Side-chain swaps in an antibody against Q10081

The target is the protein with UniProt accession Q10081: MSNLEFVYKYFNSLDVKELYDIYLLRTNVFVVEQKCAYPEVDEIDLKCGHLMLRNANGKLVAYARLIPEQQQTVRIGRVVVDPDERKNGYGRKLMLQALETSKQEFSSSKTFVLSSQEYAQPLYRSVGFKKCSDAYLEDGIPHVEMRLEL

The starting antibody Fv, numbered sequentially along each chain, is: VH: QVQLVQSGAEVKKPGSSVKVSCKASGYTFTDYYMHWVRQAPGQGLEWIGAIDPSDSYTDYNQKFKGRATITADKSTSTAYMELSSLRSEDTAVYYCAREWEEPYMVPFDYWGQGTLVTVSS VL: QIQLTQSPSSLSASVGDRVTITCSASQSISYMYWYQQKPGKAPKAWIYGASSLESGVPSRFSGSGSGTDYTLTISSLQPEDFATYYCQQYSSYPLTFGGGTKVEIK

The predicted pose of the binder on its target:
Amino acid sequence: MSNLEFVYKYFNSLDVKELYDIYLLRTNVFVVEQKCAYPEVDEIDLKCGHLMLRNANGKLVAYARLIPEQQQTVRIGRVVVDPDERKNGYGRKLMLQALETSKQEFSSSKTFVLSSQEYAQPLYRSVGFKKCSDAYLEDGIPHVEMRLEL
Amino acid sequence: QVQLVQSGAEVKKPGSSVKVSCKASGYTFTDYYMHWVRQAPGQGLEWIGAIDPSDSYTDYNQKFKGRATITADKSTSTAYMELSSLRSEDTAVYYCAREWEEPYMVPFDYWGQGTLVTVSS
Amino acid sequence: QIQLTQSPSSLSASVGDRVTITCSASQSISYMYWYQQKPGKAPKAWIYGASSLESGVPSRFSGSGSGTDYTLTISSLQPEDFATYYCQQYSSYPLTFGGGTKVEIK
């Protein structure tokens, strides 16, 4: 896409500025905006891939993490779009790239999963995910599991 | 130029059924959930349910489960809501509304014009 | 299910007045949404994500709140703001709306 760049790195390949940008974006949305007072930084970050979308000015505008799991499965988590960059379709672009990158980086992957609040389900449906569980509480907020099979 | 065009007003007797249609144009019908919301005269909005047109998966408000049937016809890009065993309190304007795909945005970006269903004996 | 309690149910105010509408959720939610509805028309998207204005919404409107308590404020009421305003949650099914606040100009 013109003036947009995806960057994918495993944790140990992130530089300190990339890590700063990722945690700034995640904490501003999940902790500050959504008021989720849980540890945002967790040990999964150390063992997963980090997908970044940057604009022409180098600003991190969207992010997701890609977590390989058993049974040829990749979990996509921490899906987030910078609040000032919403309405540009970056969420859908990010999800499409997450699927593409997962196929390249985890070549045996056949199943993709995520945990979603209801407000985010429309994004995930638009790229092929389907609800596959009843609602459950995560940090006191209802979530559903969603799945896409190749 | 997304449009949702609904069928015309209906007058029904108690105990009968009504089927309201919502024809979609200007987008790929199967890519978006379609929702049904009603509004009784002088009252607020009430969610009835939704359908995924790609596979006909439905979610219903439990209040309407057993009386409401939501369907979709991919070949005509048309969603339907049928409500059976009608009562006077079912008199309302019935809206279809398209679910917006972008997170953080208003969930219903386009609405049909509404269909008045009047239930009277 | 999540119940939304909107207050007041109606109000009358003069042009230029500051108007505040509240919406309380029965449990914590991540985002509140607001619609404006004029008589005989379908609702229109107005405020999303608790505080962000839809395109074309005048800057005299604002939204705020988090958790269970949310507000819509009109800083200087105008004649075209006569409408009914509804809050909505999309944190869990069934999707629910507040009972509405009808704003009338004196």
């Amino acid at each position: 896409m013109s003036n947009l760049e995806f960057v994918y790195k495993y944790f140990n390949s992130l530089d300190v500025k990339e890590l700063y940008d990722i945690y700034l974006l995640r904490t501003n949305v999940f902790v500050v905006e959504q008021k989720c007072a849980y540890p945002e930084v967790d040990e999964i970050d150390l063992k997963c891939g980090h997908l970044m979308l940057r604009n022409a000015n180098g600003k991190l505008v969207a992010y997701a993490r890609l977590i390989p799991e058993q049974q040829q499965t990749v979990r996509i988590g921490r899906v987030v779009v910078d609040p000032d960059e919403r309405k540009n379709g970056y969420g859908r672009k990010l999800m499409l790239q997450a699927l593409e990158t997962s196929k390249q980086e985890f070549s045996s992957s056949k199943t993709f999963v995520l945990s979603s609040q209801e407000y985010a389900q429309p994004l995930y449906r638009s790229v092929g995910f389907k609800k596959c569980s009843d609602a459950y509480l995560e940090d006191g907020i209802p979530h559903v599991e969603m799945r896409l099979e190749l | 130029q997304v449009q949702l065009v609904q069928s015309g007003a209906e007058v029904k007797k108690p105990g009968s059924s009504v089927k309201v249609s919502c024809k979609a144009s200007g987008y790929t019908f199967t890519d978006y959930y379609m929702h049904w919301v009603r509004q009784a005269p002088g009252q607020g909005l009430e969610w009835i349910g939704a359908i995924d047109p790609s596979d006909s998966y439905t979610d219903y408000n439990q209040k309407f489960k057993g009386r409401a049937t939501i369907t979709a016809d991919k070949s005509t890009s048309t969603a339907y809501m049928e409500l059976s065993s009608l009562r006077s309190e079912d008199t309302a304007v019935y809206y279809c509304a398209r679910e917006w795909e972008e997170p953080y945005m208003v969930p219903f970006d386009y609405w049909g014009q509404g269909t008045l269903v009047t239930v009277s004996s | 299910q999540i119940q939304l309690t909107q207050s007041p149910s109606s109000l009358s105010a003069s042009v230029g007045d500051r108007v505040t509408i509240t919406c309380s959720a029965s449990q914590s939610i991540s985002y509140m949404y607001w619609y404006q509805q004029k008589p005989g028309k379908a609702p229109k998207a107005w405020i999303y994500g608790a505080s962000s204005l839809e395109s074309g919404v005048p800057s005299r409107f604002s939204g705020s709140g988090s958790g269970t308590d949310y507000t819509l404020t009109i800083s200087s009421l105008q004649p075209e703001d006569f409408a009914t305003y509804y809050c909505q949650q999309y944190s869990s099914y069934p999707l629910t709306f507040g009972g509405g606040t009808k704003v009338e100009i004196k």

All structures and binding effects here come from computation rather than measurement.

Q: Heavy A50 has no steady contact, heavy E102 grazes target K87 and G89, and heavy P103 rests on target Y119 and L123. What do heavy A50E, E102D and P103L do together?

A: They are predicted to strengthen binding, and this mutant becomes the working design. Heavy L103 sits against target A120 and L123, while both new acids make only faint contact. Leucine may suit this hydrophobic patch, though no swap is isolated.

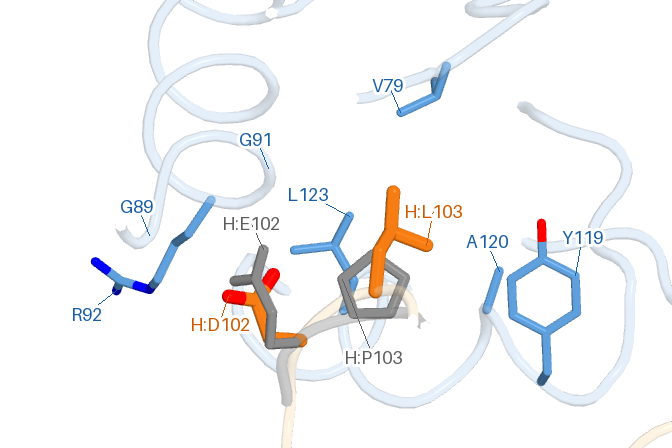
Heavy P103L and E102D near target G89, A120 and L123, with old side chains gray, new ones orange and target residues blue. Throughout, dashed lines are the polar contacts of just the one model drawn; a bond that most other predictions lack is treated as absent in the text.

Q: Heavy Y33 lies against target R125. Light Y31 hydrogen-bonds to target E33 and Q34 and touches Y119. What about heavy Y33E with light Y31H?

A: The predicted effect is strongly negative, so neither is kept. The mutant cannot be placed reliably on the target, leaving no new contacts to interpret.

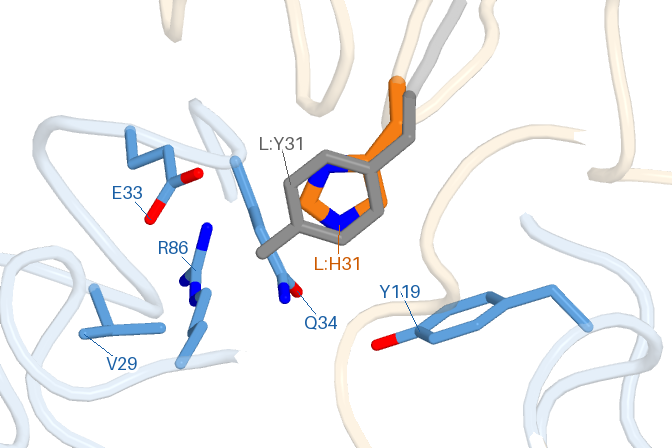
Light Y31H with target E33, Q34 and Y119.

Q: Heavy Y104 hydrogen-bonds to the target V81 backbone and touches V81, R86 and Y119. What if heavy Y104F accompanies heavy Y33D, at the target R125 contact?

A: This mutant is expected to be a weaker binder and is dropped. Heavy D33 forms a salt bridge with target R125, but heavy E99 loses its own. Heavy F104 lacks the hydroxyl for the backbone bond. Either loss could matter.

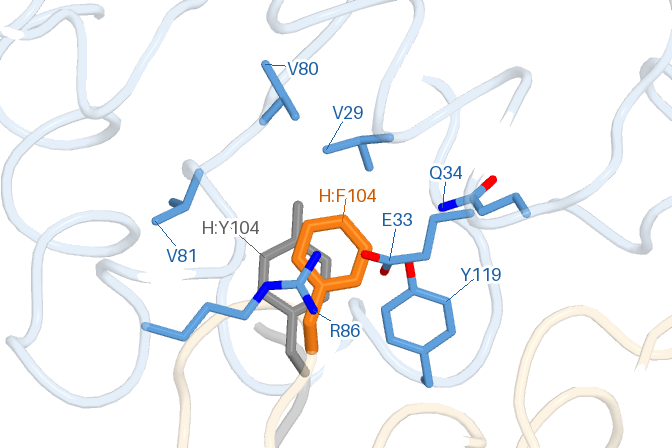
Heavy Y104F with target V29, V81, R86 and Y119.

Q: Heavy D102 brushes the target around G89, and light S91 brushes target E118 and P142. How do heavy D102E and light S91T fare?

A: The predicted effect is positive, and both join the working design. The restored glutamate touches target K87 and hydrogen-bonds to the G89 backbone, while the threonine meets target P142. Longer reach, an added methyl group or both may help.

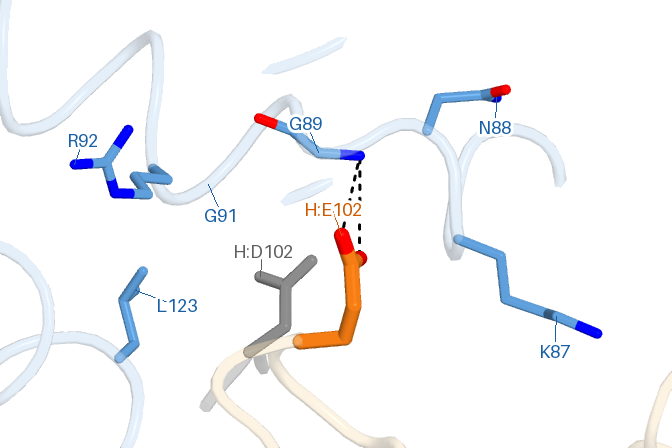
Heavy D102E with target K87, N88 and G89.

Q: Light S30 hydrogen-bonds to target Q117 and touches Y119. What does light S30T do alone?

A: It is predicted to weaken binding, so serine stays. Threonine keeps the bond but leans on target Q34 instead of Y119, and heavy D52 and S54 lose their bonds to target K130. The methyl group may nudge the wider interface.

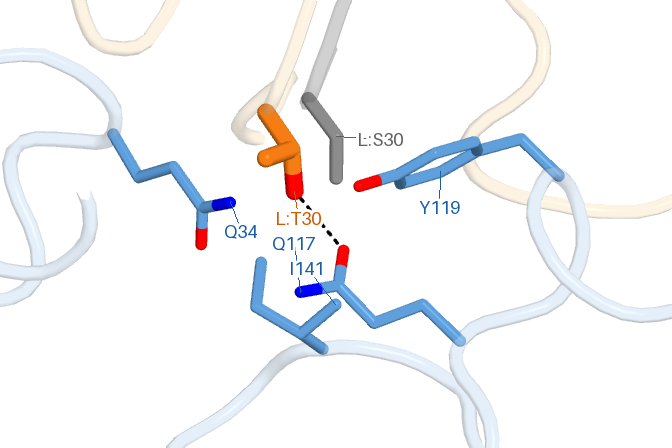
Light S30T with target Q34, Q117 and Y119.

Q: Heavy Y33 touches target R125, heavy L103 touches target A120 and L123, and heavy M105 touches target R86 and K87. What comes of heavy Y33W, L103F and M105D?

A: A much weaker binder is expected, and all three are discarded. The new rings add contacts, including target P122 and V79, but the aspartate only skims target K87. Lost methionine packing or crowding by the rings could be responsible.

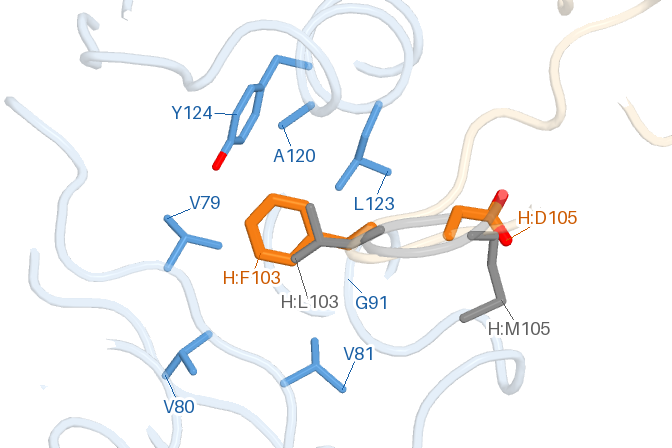
Heavy L103F and M105D with target V79, A120, L123 and Y124.

Q: Heavy Y104 bonds to the target V81 backbone, and light T91 rests on target P142. What happens with heavy Y104W and light T91S?

A: The pair is predicted to weaken binding greatly and is left out. Tryptophan touches target V80, V81 and R86 but loses the backbone bond, while serine loosens the target P142 contact. Both changes may contribute.

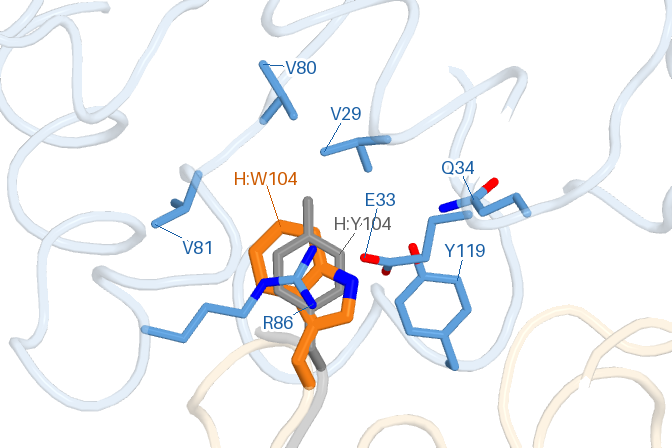
Heavy Y104W with target V80, V81 and R86.

Q: Heavy W100 makes glancing contact with target P122. What does heavy W100G do?

A: It is predicted to strengthen binding and is carried forward. Glycine makes similarly faint contact, and heavy E99 loses packing against target R125, so the contacts do not explain the gain. Less bulk or more flexibility might ease the loop's fit.

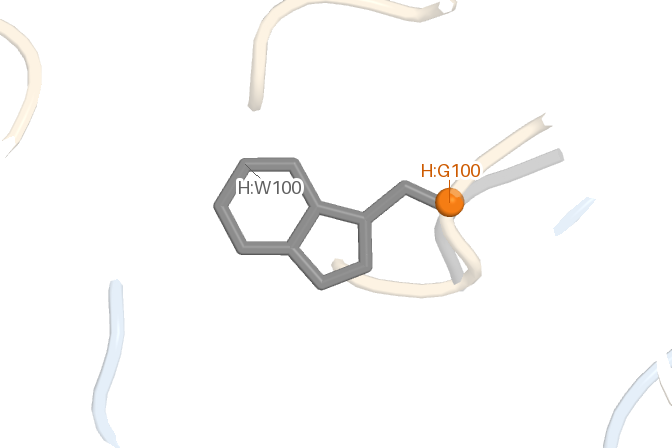
Heavy W100G, with no target residue close enough to draw.

Q: Heavy Y33 bonds to target R125, heavy E101 touches target S126, and light S30 contacts target Q117 and Y119. How about heavy Y33W and E101Y with light S30T?

A: Predicted binding is about unchanged, and the working design stands. Heavy Y101 adds target R92 and P122, and light T30 adds target Q34. Heavy W33 stays against target R125 without the hydrogen bond. Gains and losses may cancel.

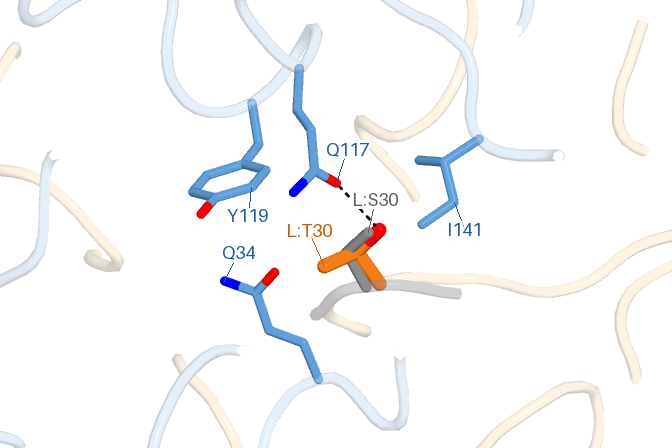
Light S30T with target Q34, Q117, Y119 and I141.

Q: Light Y31 lies against target E33, Q34 and Y119, hydrogen-bonding to the first two. What follows from light Y31S?

A: The predicted effect is slightly negative, so tyrosine stays. Serine only grazes target E118, and the antibody shifts position. New contacts, including a salt bridge from heavy D31 to target R92, may soften the loss.

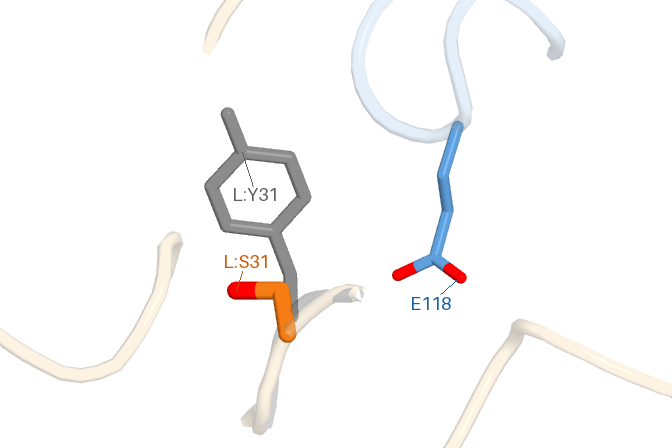
Light Y31S near target E118, with the old binder laid onto the new pose.

Q: Heavy L103 nestles against target Y119, A120 and L123. What does heavy L103F do by itself?

A: The mutant is expected to be a weaker binder, and leucine remains. The ring also reaches target V79, V80 and V81, but heavy E101 and E102 lose their packing against target S126 and K87, respectively. Its bulk probably disturbs its loop neighbors.

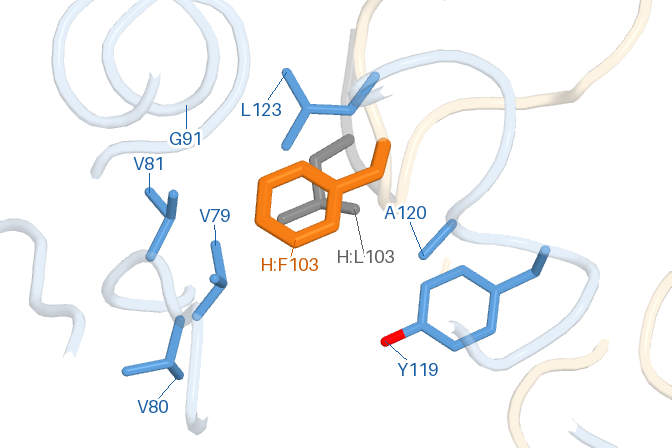
Heavy L103F with target V79, V80, V81 and L123.

Q: Heavy Y33 bonds to target R125, while light S52 has no steady partner. What about heavy Y33W with light S52E?

A: The predicted effect is roughly neutral, and neither is adopted. Tryptophan still lies against target R125, and the glutamate brushes target P83. New salt bridges elsewhere, to target R92 and K131, may offset lost hydrogen bonds.

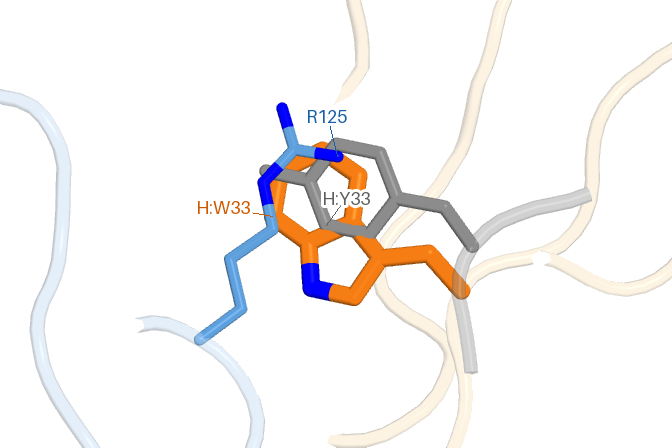
Heavy Y33W with target R125.

Q: Heavy E101 touches target S126, and light S28 makes no lasting contact. How do heavy E101Y and light S28Y fare?

A: They are predicted to strengthen binding, and both are kept. Heavy Y101 spans target R92, P122 and S126. Light Y28 covers target Q34, C36 and I141 and hydrogen-bonds to the Q34 backbone. Both rings plausibly fill underused surface, though their shares are unknown.

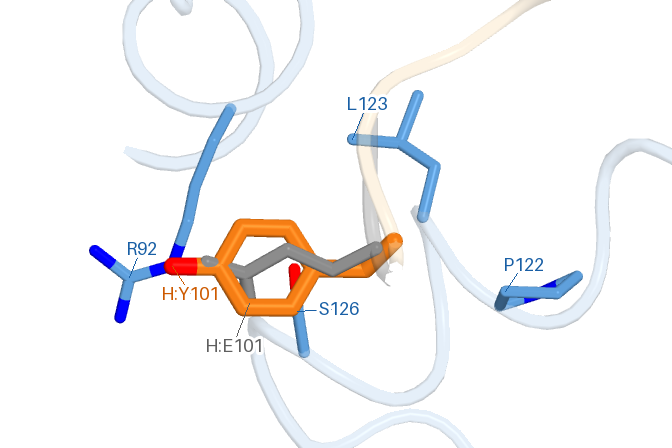
Heavy E101Y with target R92, P122 and S126.

Q: Heavy D31 has no steady target contact. What does heavy D31S do?

A: Binding is expected to stay about the same, so aspartate remains. Serine finds no partner either, which probably explains the result despite some new contacts elsewhere.

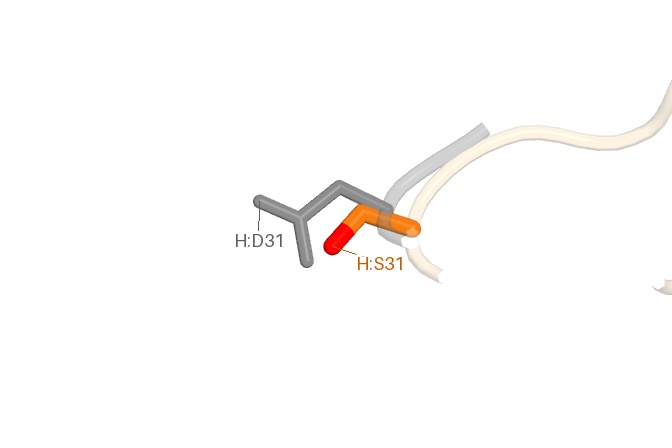
Heavy D31S, with no target residue close enough to draw.

Q: Light E54 skims target K87, while light Y93 touches target E118 and hydrogen-bonds to R125. What happens with light E54Q and Y93I?

A: The predicted effect is negative, and both are dropped. The glutamine's contact stays faint. Isoleucine still touches target E118 but cannot bond to R125, making it the likelier cause, though it is not tested alone.

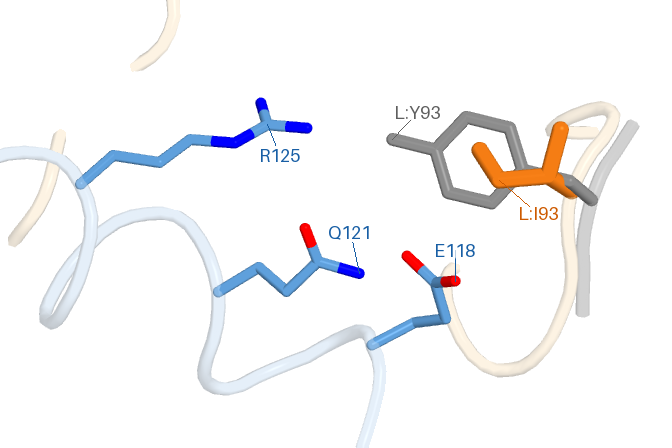
Light Y93I with target E118, Q121 and R125.

The best design overall carries heavy A50E, W100G, E101Y and P103L, plus light S28Y and S91T. Its interface is modelled confidently, and it is expected to be a far stronger binder than the start.

Its sequence is: VH: QVQLVQSGAEVKKPGSSVKVSCKASGYTFTDYYMHWVRQAPGQGLEWIGEIDPSDSYTDYNQKFKGRATITADKSTSTAYMELSSLRSEDTAVYYCAREGYELYMVPFDYWGQGTLVTVSS VL: QIQLTQSPSSLSASVGDRVTITCSASQYISYMYWYQQKPGKAPKAWIYGASSLESGVPSRFSGSGSGTDYTLTISSLQPEDFATYYCQQYTSYPLTFGGGTKVEIK

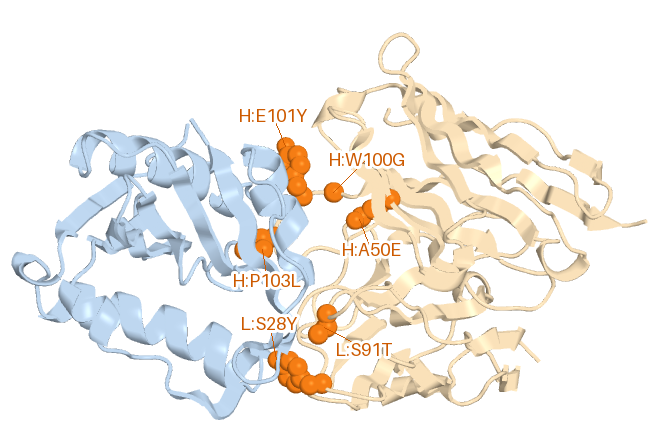
The whole final complex, with the target pale blue, the binder pale orange and side chains that differ from the start as orange spheres.

The predictions favor a binder that meets this target's basic residues with acids: heavy E50 and E99 at target R125, and heavy D52 and D55 at target K130. They also favor tyrosines that both pack and hydrogen-bond, at heavy 33 and 104 and light 28, 31 and 93, although tryptophan appears tolerable at heavy 33. Tyrosines at heavy 101 and light 90 cover the target helix around P122. The favored heavy loop also has glycine at 100, glutamate at 102 reaching the target backbone, leucine at 103 on the hydrophobic patch, and methionine at 105 against target K87.

Single swaps argue against phenylalanine at heavy 103, threonine at light 30 and, mildly, serine at light 31. Combined swaps suggest, less certainly, avoiding acids at heavy 33 and 105 and keeping the tyrosines at heavy 104 and light 93. Extra contacts alone do not ensure stronger predicted binding, especially when neighboring residues lose theirs.